Student: This site on a DUF4258 domain-containing protein from Bacteroidota mixes leucines and isoleucines with charged side chains and exposed backbone. How can a 63-residue minibinder cover the greasy parts while satisfying the polar ones?

Target: MAPKKNERRDPSYVREQGEREARGRKTRKISFSLIKLVTTQGQTIDEWEKEGLLGMFLKRKQFVSQFTVQQALQYKHIKQYTKVDFPPDSEFVCPKHIFGVVWTVMHITSNSKEVVVGYIEDDVFYVVFLDKEHLFWPSSKKNT

Starting binder: SESEEDESELQQERQLILNIVNRMKARGASKGKIIKILKLLLAGSDEKIEPFLENLIEEIKKS

Folding the sequences together gives this model.
Amino acid sequence: MAPKKNERRDPSYVREQGEREARGRKTRKISFSLIKLVTTQGQTIDEWEKEGLLGMFLKRKQFVSQFTVQQALQYKHIKQYTKVDFPPDSEFVCPKHIFGVVWTVMHITSNSKEVVVGYIEDDVFYVVFLDKEHLFWPSSKKNT
Amino acid sequence: SESEEDESELQQERQLILNIVNRMKARGASKGKIIKILKLLLAGSDEKIEPFLENLIEEIKKS
Repeated sequence: MAPKKNERRDPSYVREQGEREARGRKTRKISFSLIKLVTTQGQTIDEWEKEGLLGMFLKRKQFVSQFTVQQALQYKHIKQYTKVDFPPDSEFVCPKHIFGVVWTVMHITSNSKEVVVGYIEDDVFYVVFLDKEHLFWPSSKKNT
Repeated sequence: SESEEDESELQQERQLILNIVNRMKARGASKGKIIKILKLLLAGSDEKIEPFLENLIEEIKKS
């Protein structure tokens, strides 16, 4: 931690950085990361690969990644749970190292219950749980 | 430090991908099938993992 302050003394440079970041969020497409995956709840990648679910998830990821986060929400490709921090009736337990996020789900097909669960930060969907039985938020299966 | 945890998490993701490849090889999956899965992993992935996946695909093509 020892950033040089003289690189940030120019007010027009700082303002321009903020404007570029805001514009990027309007046009940047959603991307996905497995870096935060938790294997102690739900399923593992190996289990999904063996069951054919990994391929389904990856194809859905490819499709959804052509949209911005705002478009993905608008078109219902992903859903966010903004009323609670973590679903109180969930079969899952909130990981202690993940806090202050808006929990988000994405179905891996259009016609079955399997979901991936995670959160979005800087236009990246961080997948946290693989949930083939849709037990993360059981009440959401009744459509709102 | 945050950068050291980020590097550790990225290394864990790299190892997860390598484990997928290794288990597919152990089941007798063809080179072409493994490359197809890696290309699907690459599509829409976070930019931090892209160079690793691209390099891994090329290594498998040459093996």

Tutor: We can examine substitutions in the binder, comparing each variant with the running best. Structures and outcomes alike are computed, so they are plausible guesses rather than measurements.

Student: In the binder's first helix, E9 touches target I35 and forms a salt bridge with target K36, while L16 rests on target I45. How does E9L with L16M fare?

Tutor: It is predicted to fare far better and becomes the running best. L9 keeps I35 but gives up the salt bridge, and M16 reaches target L34 as well as I45. Binder E13 loses its hydrogen bond to the L34 backbone. Wider nonpolar coverage may outweigh these losses, though neither substitution can take sole credit.

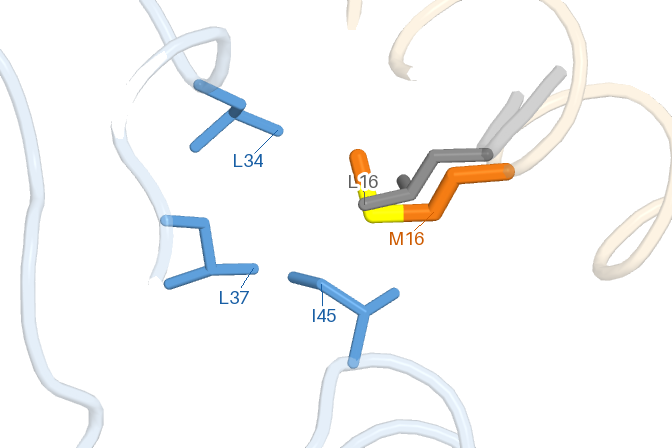
L16M is shown near target L34, L37 and I45, with the old side chain gray, the new one orange and target residues blue. The close-ups each come from a single predicted structure, whose polar contacts are dashed; a bond that most other predictions lack is treated as absent in the text.

Student: G44, in a binder loop, makes a backbone-to-backbone hydrogen bond with target F32. Is G44V expected to keep, gain or lose binding?

Tutor: It is likely to lose a great deal, and the binder finds no reliable placement. Glycine probably allows a backbone shape or close approach that a side chain obstructs.

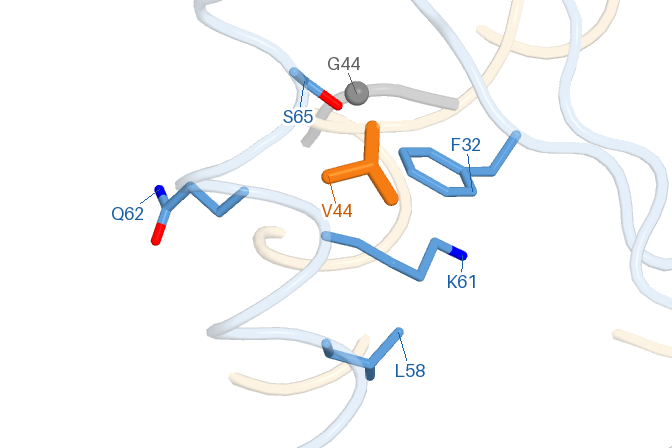
G44V is shown with target F32, L58, K61, Q62 and S65.

Student: In the binder's second helix, K33 has no lasting target contact, while L41 touches target L58 and hydrogen-bonds through its backbone to target K61. How do K33Y and L41F alter recognition?

Tutor: Predicted recognition improves, and both are carried forward. Y33 has no lasting contact either, whereas F41 keeps the old interactions and adds target L34 and L54. The ring plausibly fills that leucine patch better, although it is not tested alone.

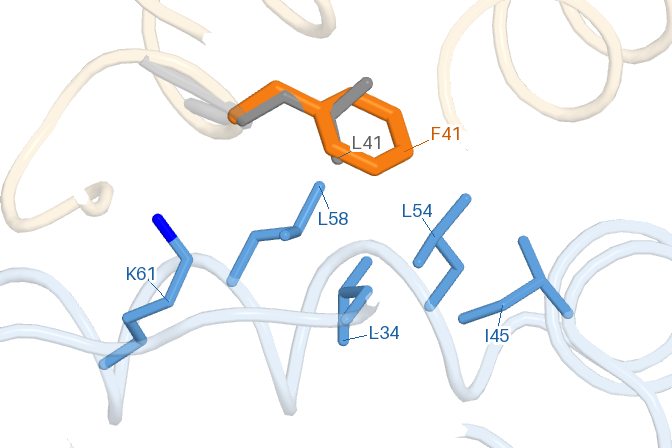
L41F is shown among target L34, I45, L54, L58 and K61.

Student: Binder E13, in the first helix, lies against target L34 and I35. Does binding survive E13I intact?

Tutor: No, it weakens in the prediction. I13 touches the same residues, but binder M16 loses L34 and binder I20 loses target D46. Branching near the backbone may shift the helix, so greasy neighbours need not call for a greasier residue.

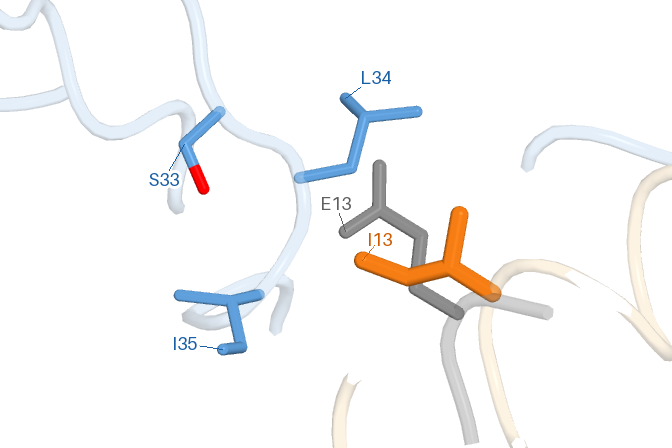
E13I is shown beside target S33, L34 and I35.

Student: Binder L9 now only grazes target I35 and K36, while F41 sits on the leucine patch. How does L9D with F41N compare with the running best?

Tutor: It is predicted to fare far worse, with no dependable docked arrangement. Replacing the ring with a small polar amide probably leaves the leucines poorly covered, but L9D may contribute too.

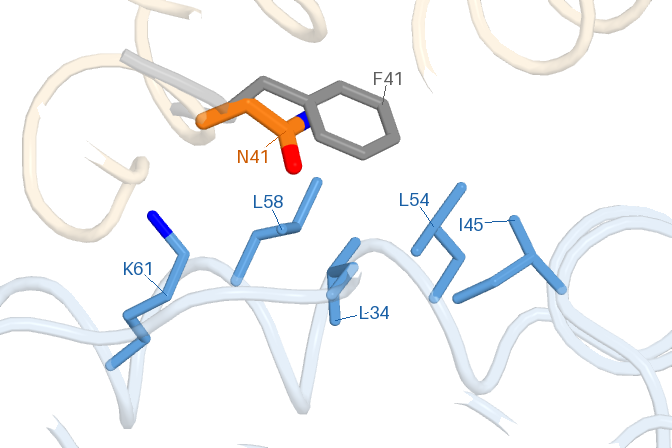
F41N is shown with target L34, I45, L54, L58 and K61, with the variant laid onto the earlier design's pose.

Student: The binder's first-helix I20 touches target I45, D46 and E49. Its second-helix L40 touches target L58 and K59, with a backbone hydrogen bond to K61. What is expected of I20M with L40Y?

Tutor: A large loss of binding is likely. M20 retains only I45, while Y40 keeps the leucine's contacts. Binder M24 and Y33 newly engage target E49, evidently without compensating. Poorer fit at position 20 or extra bulk at 40 could be responsible.

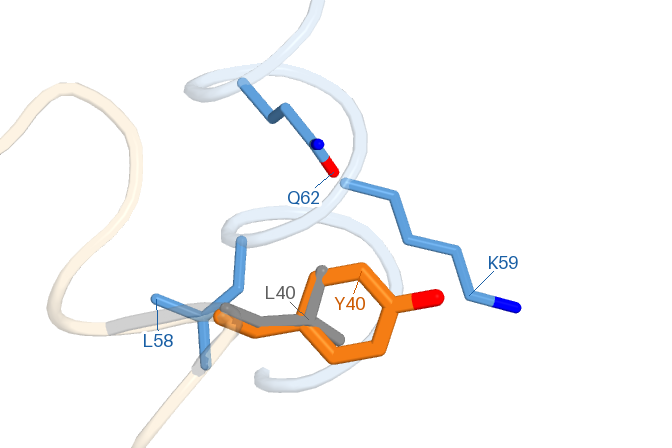
L40Y is shown near target L58, K59 and Q62.

Student: A43, in the binder's loop, touches target Q62 and hydrogen-bonds through its backbone to K61. How does A43R, together with L9Y at that lightly touching position, alter recognition?

Tutor: Predicted recognition worsens sharply. Yet R43 keeps the alanine's contacts and Y9 settles against target I35 and K36, so the contacts do not explain the loss.

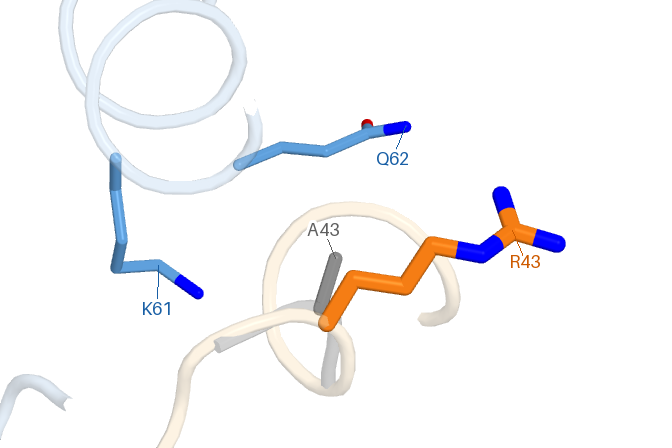
A43R is shown beside target K61 and Q62.

Student: Back to binder L40, against target L58 and K59 and bonded to K61. Does binding survive L40I?

Tutor: No, it is predicted to weaken greatly. I40 keeps only L58, losing K59 and the backbone hydrogen bond. Binder F41 also loses target L54, and I20 loses target D46 and E49. The two isomers are equally large, so moving the branch toward the backbone probably unsettles the fit.

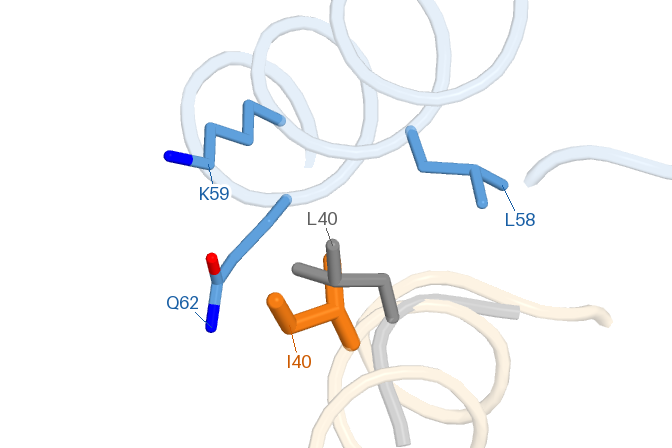
L40I is shown near target L58, K59 and Q62.

Student: The binder's own D46, in the loop, pairs its backbone with that of target F32 and touches target S33. How does D46H fare?

Tutor: About equally in the prediction, so the running best stays. H46 keeps both interactions and also touches target V124. A bond between backbones plausibly depends little on which of these side chains is attached.

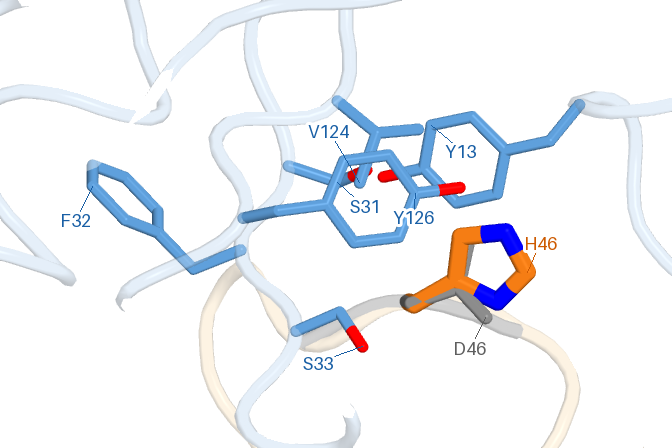
D46H is shown with target Y13, S31, F32, S33, V124 and Y126.

Student: Binder R23, in the first helix, forms a salt bridge with target D46, and loop residue S45 just brushes target S31, F32 and K61. Should R23K with S45A keep, gain or lose binding?

Tutor: It is likely to keep it, without displacing the running best. K23 preserves the salt bridge and A45 stays marginal. Either positive side chain seems to suit the target's aspartate.

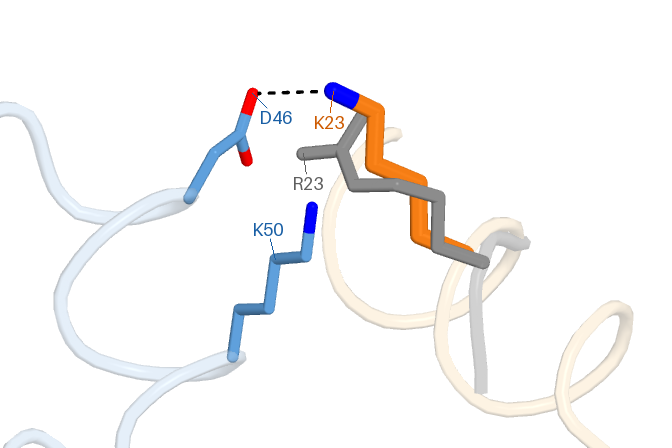
R23K is shown near target D46 and K50.

Student: How does E13D alter recognition, given that the binder's glutamate rests on target L34 and I35?

Tutor: Recognition is predicted to worsen. D13 still touches both, but binder I20 loses target D46 and E49. As with isoleucine, packing changes farther along the helix, suggesting that glutamate's length and unbranched stem help seat it. The charge alone seems insufficient.

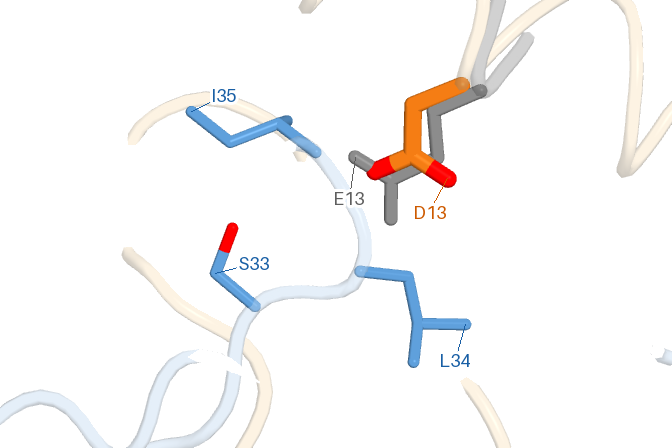
E13D is shown beside target S33, L34 and I35.

Student: Does binding survive S45A alone, where the binder's serine skims target S31, F32 and K61?

Tutor: Yes, it is predicted to remain intact, and the running best stands. Alanine makes equally faint contact, so the hydroxyl appears dispensable.

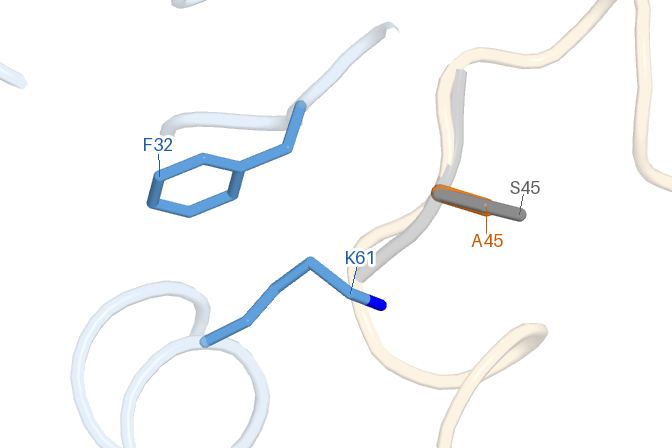
S45A is shown near target F32 and K61.

Student: Binder I20 lies across target I45, D46 and E49. How does I20Y fare?

Tutor: Far worse, by prediction. Y20 merely grazes E49, and binder L40 loses target K59. The ring is probably too bulky for this space and displaces the binder.

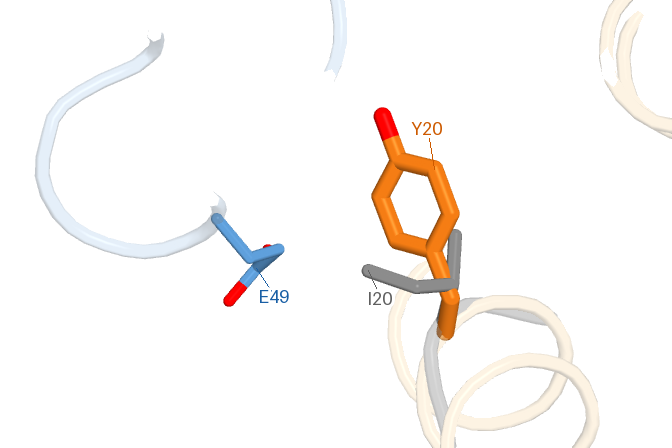
I20Y is shown near target E49, with the old binder laid onto the new pose.

Student: And is I20L, replacing that same isoleucine on target I45, D46 and E49, expected to keep, gain or lose binding?

Tutor: It is likely to gain, and it becomes the running best. L20 keeps those contacts, while binder L9 picks up target K36, M16 reaches target L37 and M24 meets target E49. Leucine's compact shape, branched farther out, seems to let the whole helix settle more closely.

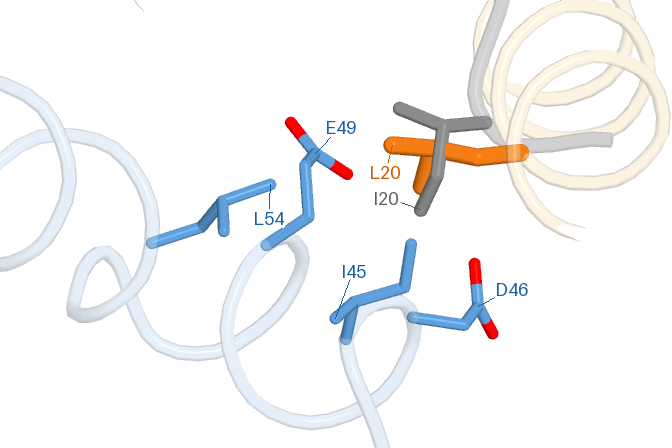
I20L is shown among target I45, D46, E49 and L54.

Student: Binder E13 still touches target L34 and I35, and binder D46 now touches target S33 and V124 while bonding to F32. How does E13A with D46H alter recognition?

Tutor: Predicted recognition worsens. A13 loses L34 and scarcely reaches I35, and binder L9 loses target K36. H46 keeps F32 and V124 but loses S33. Since D46H alone made little difference earlier, the shortened side chain at 13 is the likelier cause.

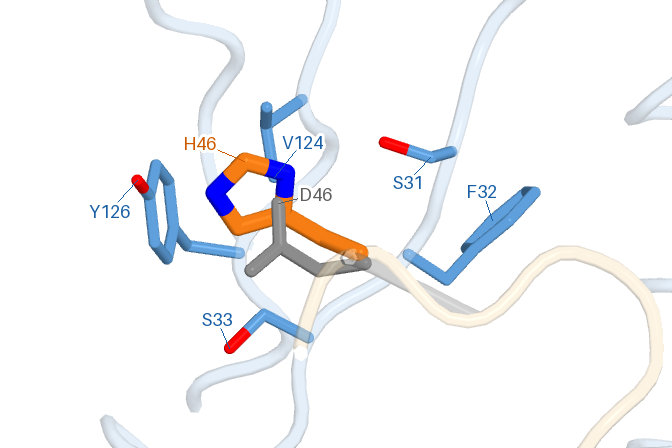
D46H is shown with target S31, F32, S33, V124 and Y126.

Student: Does binding survive S45A with D46H, combining the binder's lightly touching serine and its aspartate beside target F32, S33 and V124?

Tutor: Yes, it is expected to hold about level, leaving the running best unchanged. A45 remains peripheral and H46 keeps the aspartate's contacts. This tolerance strengthens the suspicion against E13A.

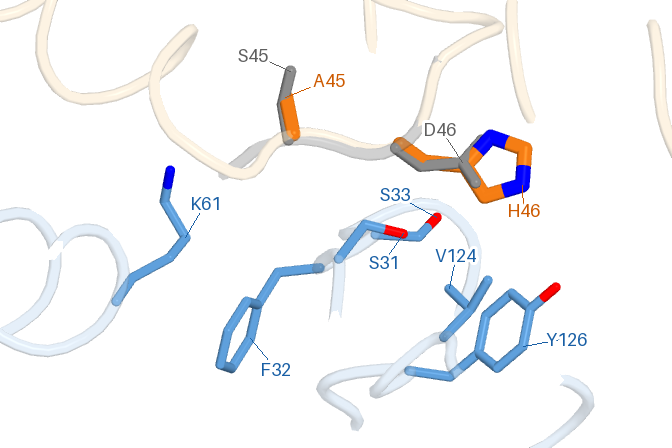
D46H and S45A are shown with target S31, F32, S33, K61, V124 and Y126.

Student: Binder I37, in the second helix, lightly touches target L54 and L58, and G44 bonds to the backbone of target F32. How does I37V with G44K fare?

Tutor: It is predicted to fare far worse. V37 remains marginal, while K44 loses the F32 bond and touches target S65 instead. Binder R27 also loses a salt bridge with target D46. Given G44V, losing glycine is the likelier cause, though I37V is not tested separately.

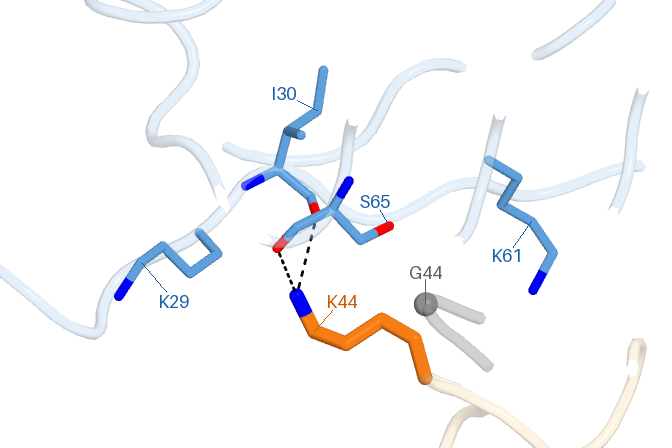
G44K is shown with target K29, I30, K61 and S65.

Student: Which design is best overall?

Tutor: The one carrying E9L, L16M, I20L, K33Y and L41F. It is predicted to bind far better than the start, with a confidently modelled interface.

Final binder: SESEEDESLLQQERQMILNLVNRMKARGASKGYIIKILKLFLAGSDEKIEPFLENLIEEIKKS

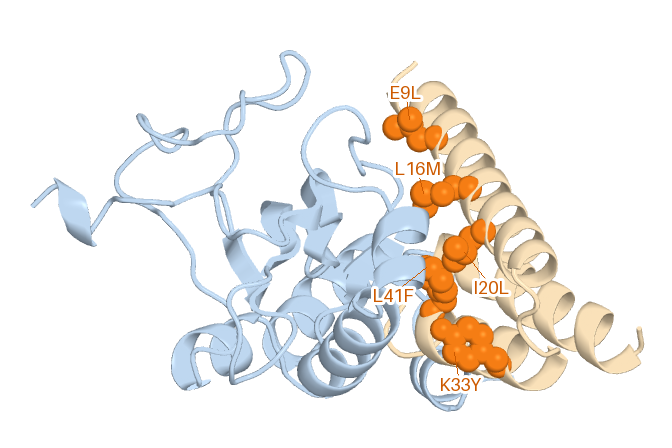
The whole final complex is shown with the target pale blue, the binder pale orange and the side chains that differ from the start as orange spheres.

Student: What does this target want from a binder?

Tutor: The predictions favor well-fitted nonpolar side chains: leucine at binder position 20 against target I45, and leucine at 40 against target L58 and K59. Methionine at 16 and phenylalanine at 41 cover target L34 and its greasy neighbours, though each arrives with a partner substitution, L9 and Y33 respectively. In the final model, Y33 hydrogen-bonds to target E49.

They also favor glutamate at 13, and positive side chains at 23 and 27 facing target D46 and E49. Backbone hydrogen bonds anchor the rest, from binder 40, 41 and 43 to target K61, and from 44 and 46 to target F32. Glycine is preferred at 44, while 45 tolerates alanine and 46 histidine.

The predictions argue against a side chain at 44, an aromatic ring at 20, isoleucine at 40, and shorter or branched residues at 13. Asparagine at 41, tyrosine at 40 and arginine at 43 are suspect too, but appear only in paired substitutions.